A tryptophan on a loop, flanked by a short strand and a hydrophobic patch of helices, marks this site on the probable glycine cleavage system H protein from unclassified Theionarchaea. The binder is a nanobody.

Target sequence: MKISDFEMPEGLYYSESYAWVKREGDLVRIGVIDFAVKLAGKIEYVDLPLYGEHFEKDEIFGTVESGKWVGEMIMPVSGEIADTNTPLLKNPSLVYDDPYGEGWLIVVNPDNMDDVSLLMSNPEEIKAWLKKEIKAAEKVKK

Starting nanobody: QVQLVESGGGLVQAGGSLRLSCAASGSIFSKNNVGWYRQAPGKQRELVAEIVLRIFTGLADSVKGRFTLSRDNAKNTVYLQMNSLKPEDTAVYYCNVQLDRDYWGQGTQVTVSS

Predicted complex (target, then binder):
């Protein structure tokens, strides 16, 4: 689906910290939503965790950096890093250019897959939430 | 009811460091846009550092590499760590949070002597 100019693909789960989460068997793939990367601008640097590291929900697992902003990437569910998108170290602009595809950040083995069901997945809830976030972004100085 | 109290200002020599704190009366910093502004005598208030949309941190160009913004949500407090201070950093520093409107603290004076 698309809200204003921002893409929010169906079939994903979303956190209030602008993560998208895709269930892939017993693992989940995680990246940053279109709205957040467009707000940040072109991504010039990423800092991502090593596979095997464990994070609790709401911990910072990495950062994305643009010219103006440092964005903290917040863990949407507790789990262990099963894979990291190492191509981003040489081409961080993929986060901006293809946030739902080649711009993915990490793959996680969740401590409890049921935690994913607590994230936003209802289209009407996602739409209402993103409209609020867009309005809040208008208060940010350009 | 929102109350913001800045602290940690003072007189320091150039090259020195100060850590400013802004304590809130409630749990408001984790969900709202937060900023540090400063105003030198005869000048307009200017943005120094901000956290917006919960995850994005920005710094004014004049303080990049010298100042660091952080928060402690458990203590309802945001901090501005100021290193390598210069006389041009002399100002009253204000904490700001955006809820239904802008809320400001009373400010804390920072004076950097040469």
């Amino acid at each position: 689906m698309k809200i204003s100019d921002f893409e929010m693909p169906e079939g994903l789960y979303y956190s209030e910290s602008y993560a998208w989460v895709k269930r892939e068997g017993d693992l989940v793939r995680i990246g940053v939503i279109d709205f957040a990367v467009k707000l940040a601008g072109k991504i010039e640097y990423v800092d991502l965790p090593l596979y095997g590291e464990h994070f609790e929900k709401d911990e910072i697992f990495g950062t994305v950096e643009s010219g103006k902003w440092v964005g903290e990437m917040i863990m949407p569910v507790s789990g262990e890093i099963a894979d990291t998108n190492t191509p981003l170290l040489k081409n961080p602009s993929l986060v901006y250019d293809d946030p739902y595809g080649e711009g993915w950040l990490i793959v996680v083995n969740p401590d409890n897959m049921d935690d994913v069901s607590l994230l936003m997945s209802n289209p009407e809830e996602i739409k209402a939430w993103l409209k609020k976030e867009i309005k809040a972004a208008e208060k940010v100085k350009k | 009811q929102v109350q913001l109290v800045e602290s940690g200002g003072g007189l320091v020599q150039a090259g020195g460091s100060l850590r400013l704190s802004c304590a809130a009366s409630g749990s408001i910093f984790s969900k709202n846009n937060v900023g540090w502004y400063r105003q030198a005598p005869g000048k307009q208030r200017e943005l120094v550092a901000e956290i917006v949309l919960r995850i994005f941190t920005g710094l004014a160009d004049s303080v990049k590499g010298r100042f660091t913004l952080s928060r402690d949500n458990a203590k309802n407090t945001v901090y501005l760590q100021m290193n390598s201070l210069k006389p041009e950093d002399t100002a009253v520093y204000y904490c700001n949070v955006q809820l239904d409107r802008d809320y400001w603290g009373q400010g804390t004076q920072v004076t950097v002597s040469s």

All structures and binding effects here are computed, not measured. Numbering runs sequentially along each chain, without an antibody scheme. The nanobody meets the target mainly through its second hypervariable loop, CDR2. Each mutant carries substitutions in the parent sequence, the best nanobody so far.

## Positions 33 and 56

What follows from Asn33 to Ile and Phe56 to Lys, when Asn33 in CDR1 only grazes the target and Phe56 rests against target Ala36, Leu39, Ala40, Trp69 and Gly71? Predicted binding is far weaker. No reliable bound arrangement emerges, plausibly because a charged lysine suits this nonpolar patch badly.

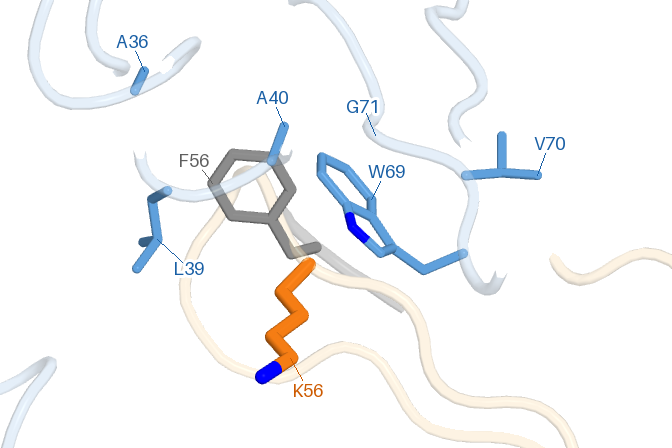
Phe56 to Lys near target Leu39 and Trp69, with the old side chain gray, the new one orange and target residues blue. Here and below, any dashes link polar atoms that lie close in one sampled model; the text counts only contacts that most of the models share.

## Positions 56 and 99

Can Phe56 to Ile serve the same patch, alongside Leu99 to Glu in CDR3, where leucine brushes target Lys139? This mutant is a much poorer predicted binder. Its placement is uncertain, so contacts offer no explanation.

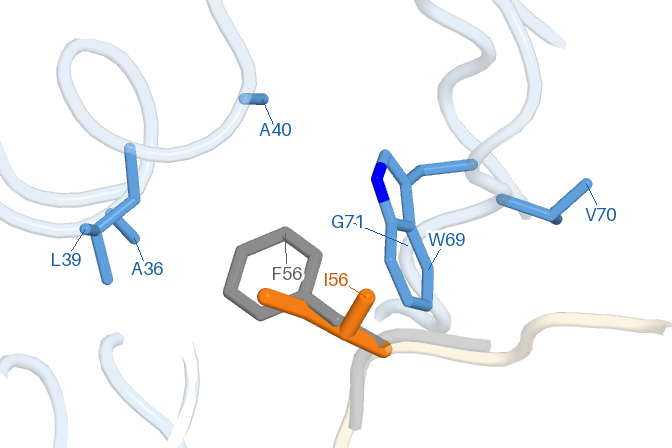
Phe56 to Ile beside target Ala36, Leu39 and Trp69.

## Positions 56 and 98

How about Phe56 to Leu at that patch, with Gln98 to Arg, where glutamine skims target Lys139? The pair is predicted to diminish binding sharply. Arg98 hydrogen-bonds to the Lys139 backbone, but Leu56 keeps only target Trp69, suggesting that leucine cannot span the patch as the ring does.

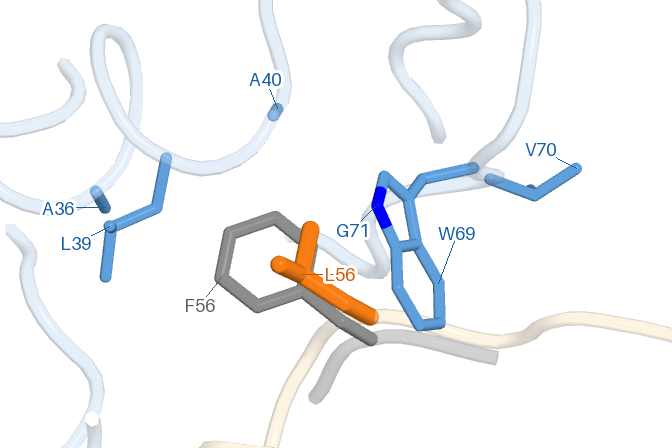
Phe56 to Leu beside target Leu39, Ala40 and Trp69.

## Positions 50 and 57

Binder Glu50 leans on target Trp69, and Thr57 shares a backbone hydrogen bond with target Val70. What do Glu50 to Trp and Thr57 to Val do? Predicted binding is weaker. Both contacts persist and Val57 reaches target Glu72, but binder Leu53 loses target Leu39 and Phe56 loses target Gly71. The bulky tryptophan may shift the loop.

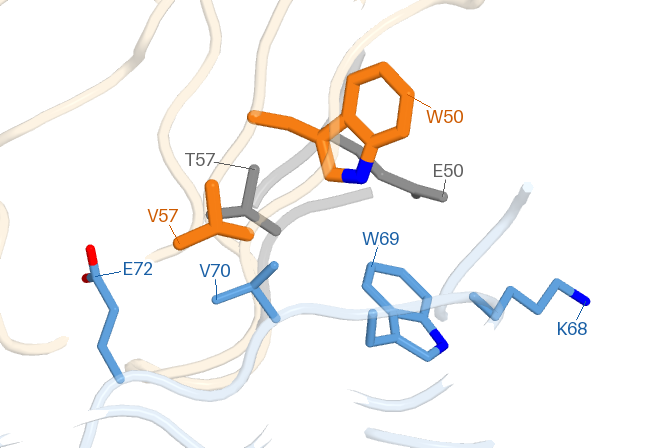
Glu50 to Trp and Thr57 to Val near target Trp69, Val70 and Glu72.

## Positions 52 and 56

What of Val52 to Ala and Phe56 to Asn, where valine touches target Trp69 and Val140 and the ring covers the nonpolar patch? The result is a far poorer predicted binder. It finds no dependable position, probably because both substitutions remove hydrophobic surface.

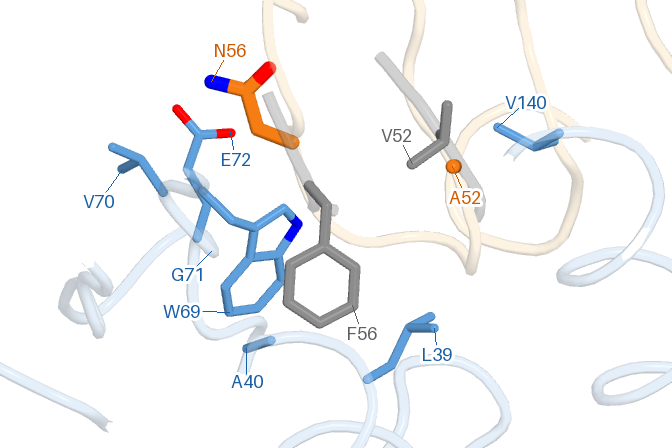
Val52 to Ala and Phe56 to Asn near target Leu39, Trp69 and Val140.

## Positions 53 and 98

Binder Leu53 nestles among target Tyr18, Phe35, Leu39, Ala136 and Ala137, while Gln98 hardly reaches target Lys139. How do Leu53 to Trp and Gln98 to Thr fare? They are predicted to diminish binding. Trp53 trades Tyr18, Phe35 and Ala136 for target Trp69 and Val140, and Thr98 makes no lasting contact. Neighboring Arg54 loses its hydrogen bonds to target Glu16 and Tyr18, so the indole may be too large for this pocket.

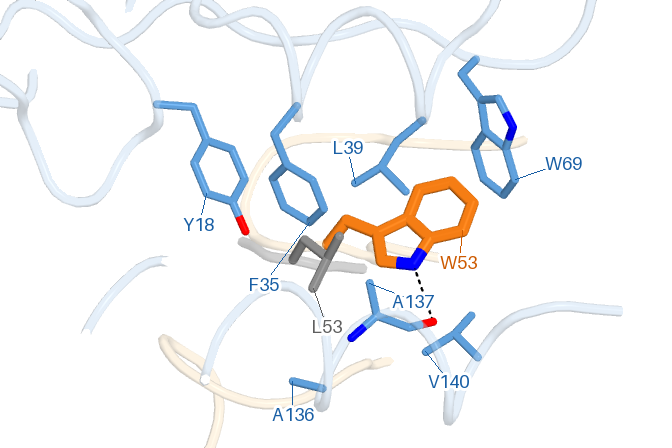
Leu53 to Trp among target Tyr18, Phe35, Leu39 and Trp69.

## Positions 33 and 57

What happens with Asn33 to Val and Thr57 to Tyr, where asparagine grazes target Ala136 and Val140 and threonine pairs with the target's Val70 backbone? Predicted binding is much weaker. Val33 settles against Val140, and Tyr57 keeps the backbone bond while lying against target Val70 and Glu72. However, binder Glu50 leaves target Trp69 and Arg54 loses its hydrogen bond to target Tyr18, losses that may outweigh the added packing.

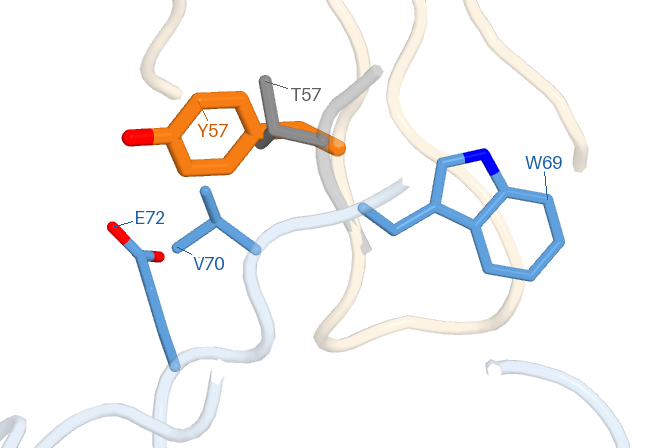
Thr57 to Tyr beside target Trp69, Val70 and Glu72.

## Positions 55 and 56

Binder Ile55 touches target Tyr18 and pairs backbones with target Glu72, next to Phe56 on its patch. What comes of Ile55 to Val and Phe56 to Arg? Together they are predicted to diminish binding greatly. No convincing complex forms, and losing the ring again seems the likelier cause.

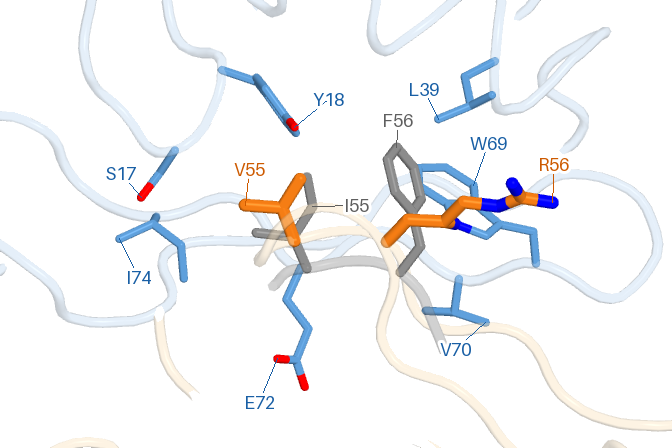
Ile55 to Val and Phe56 to Arg near target Tyr18, Trp69 and Glu72.

## Positions 50 and 53

What about Glu50 to Gln, against target Trp69, and Leu53 to Met, in the pocket by target Tyr18 and Phe35? This mutant is a better predicted binder and becomes the parent sequence. Gln50 keeps Trp69 and hydrogen-bonds to the backbone of target Lys141. Met53 retains leucine's partners and adds target Glu133 and Val140. Its flexible, unbranched chain probably fills the pocket more fully, though either substitution could supply the gain.

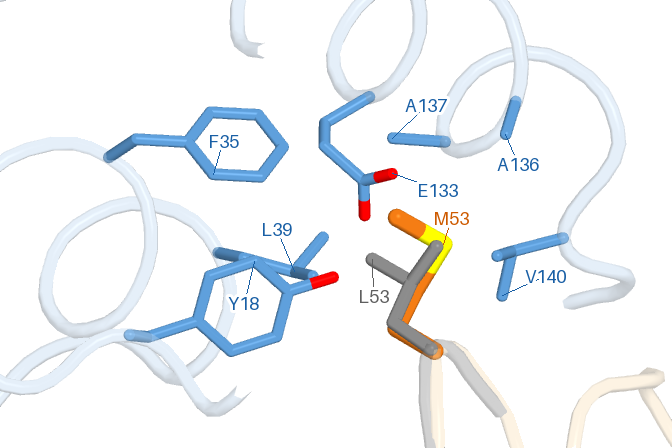
Leu53 to Met among target Tyr18, Phe35, Glu133 and Val140.

## Positions 50 and 53 again

With Gln50 on target Trp69 and Lys141, and Met53 in the pocket, what do Gln50 to Ala and Met53 to Leu bring? Predicted binding is weaker than for the new parent sequence. Ala50 scarcely reaches Trp69, and Leu53 gives up target Glu133 and Val140, suggesting that reach matters at one or both positions.

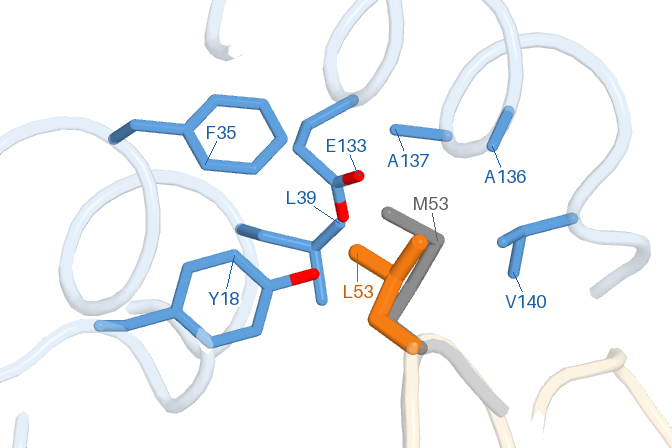
Met53 to Leu among target Tyr18, Glu133 and Val140.

## Positions 57 and 59

Binder Thr57 holds the backbone of target Val70, and Leu59 lightly touches target Lys68. How do Thr57 to Phe and Leu59 to Val compare? They are predicted to boost binding, and both join the parent sequence. Phe57 keeps the backbone bond and lies against target Glu72, which gains a salt bridge to binder Arg71 in the framework. Val59 has no steady partner, and CDR3 loses polar links to target Lys139 and Lys141. Closer engagement of the strand may help, but the Val57 and Tyr57 mutants also touch Glu72, so that contact alone cannot explain the gain.

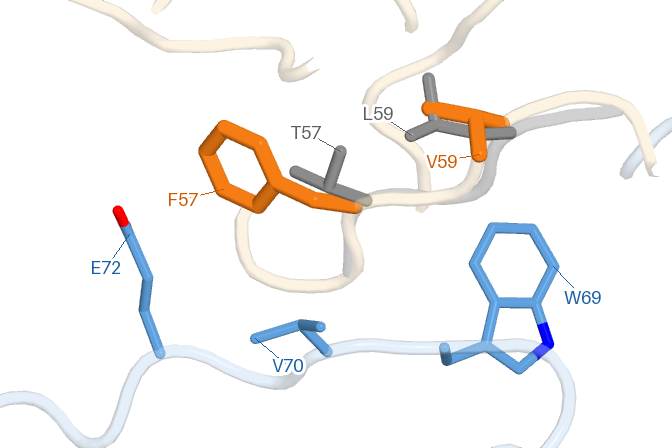
Thr57 to Phe and Leu59 to Val near target Trp69, Val70 and Glu72.

## Positions 50 and 57 again

What if Gln50 to Asp and Phe57 to Lys replace the side chains resting on target Trp69 and Glu72? Predicted binding is far weaker. Lys57 keeps the ring's contacts and adds a salt bridge to Glu72, but Asp50 leaves Trp69 and binder Lys64 loses its hydrogen bond to target Gly67. Aspartate may be too short to support this target loop.

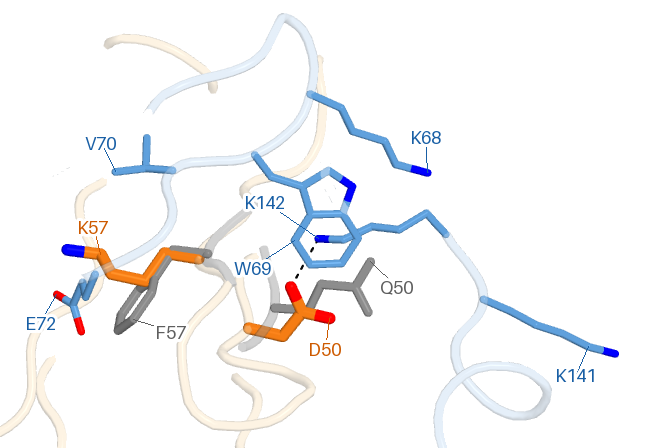
Gln50 to Asp and Phe57 to Lys near target Trp69, Glu72 and Lys142.

## Positions 56 and 58

How does Phe56 to Ile, at the nonpolar patch, combine with Gly58 to Arg, where glycine skims target Lys68 and Trp69? The mutant is a much poorer predicted binder. Ile56 holds only target Leu39 and Trp69. Arg58 meets Trp69 and hydrogen-bonds to the target's Lys141 backbone, but seems to displace binder Gln50 from the tryptophan.

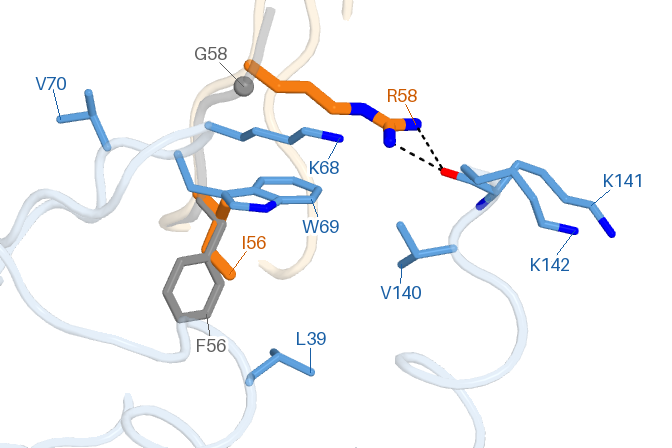
Phe56 to Ile and Gly58 to Arg near target Leu39, Trp69 and Lys141.

## Positions 52 and 54

Binder Val52 contacts target Trp69 and Val140, while Arg54 hydrogen-bonds to target Glu16 and Tyr18 and forms a salt bridge with Glu133. What follows Val52 to Met and Arg54 to Tyr? The pair is predicted to diminish binding. Met52 adds target Leu39, and Tyr54 lies against Tyr18 and hydrogen-bonds to Glu133. A neutral ring probably cannot replace arginine's charged network.

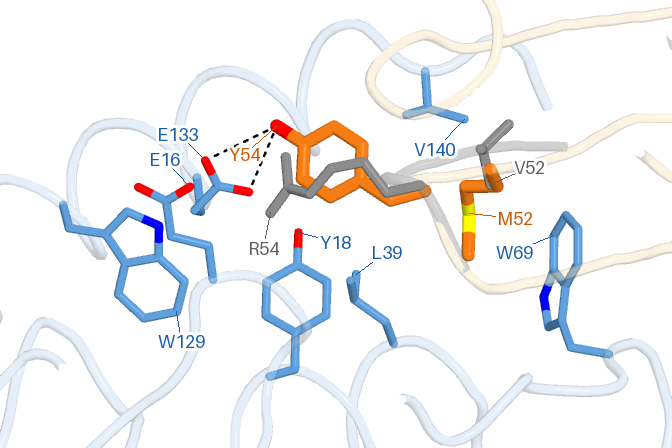
Val52 to Met and Arg54 to Tyr near target Glu16, Tyr18, Trp69 and Glu133.

## Positions 57 and 58

With Phe57 on target Val70 and Glu72, and Gly58 just brushing target Lys68 and Trp69, what do Phe57 to Met and Gly58 to Ile do? Predicted binding is much weaker. Met57 preserves the ring's contacts, while Ile58 presses on Trp69 and binder Gln50 loses it. Hydrogen bonds to target Tyr18 and Gly67 also disappear. As with arginine, a side chain at 58 may crowd the interface.

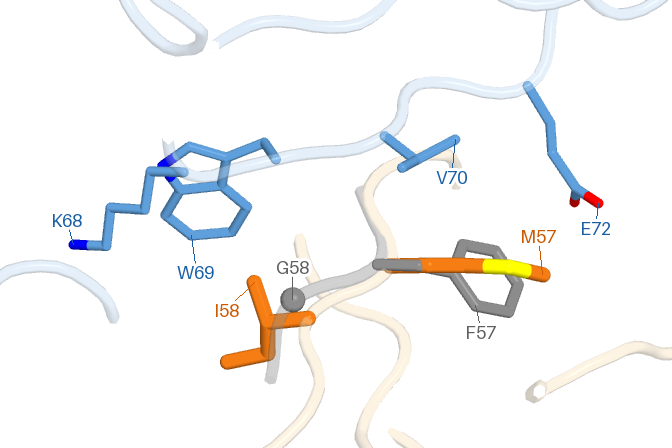
Phe57 to Met and Gly58 to Ile near target Lys68, Trp69 and Glu72.

## What the target wants

The best design carries Glu50 to Gln, Leu53 to Met, Thr57 to Phe and Leu59 to Val. It is a far better predicted binder than the starting nanobody, with a confidently modelled interface.

Final nanobody: QVQLVESGGGLVQAGGSLRLSCAASGSIFSKNNVGWYRQAPGKQRELVAQIVMRIFFGVADSVKGRFTLSRDNAKNTVYLQMNSLKPEDTAVYYCNVQLDRDYWGQGTQVTVSS

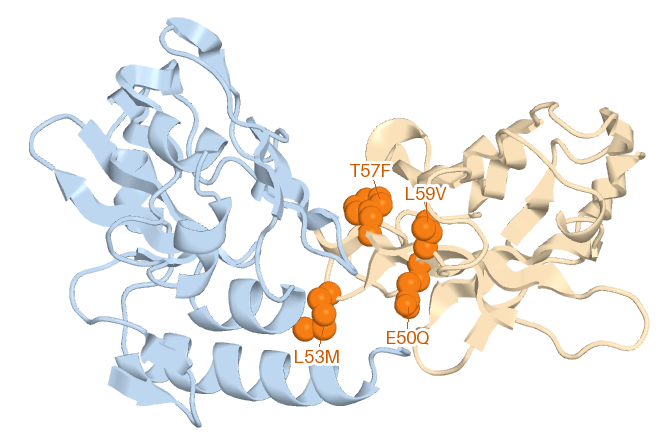
The final complex, with the target pale blue, the binder pale orange and side chains that differ from the start as orange spheres.

Because the substitutions come in pairs, preferences at single positions are inferences. The predictions favor a largely hydrophobic CDR2 built around Phe56, which spans target Trp69 and the nearby helix; every mutant lacking it has far weaker predicted binding. They favor flexible Met53 in the pocket, Gln50 and Val52 against the tryptophan, and positively charged Arg54 linking target Glu16, Tyr18 and Glu133. Binder Ile55 and Phe57 pair backbones with the target strand, with Phe57 favored in combination with Val59.

The predictions argue against smaller or charged replacements for Phe56, tryptophan at 50 or 53, short side chains at 50, and bulk in place of Gly58. They also disfavor gaining a contact at the expense of the packing around target Trp69 or the hydrogen bonds of binder Arg54.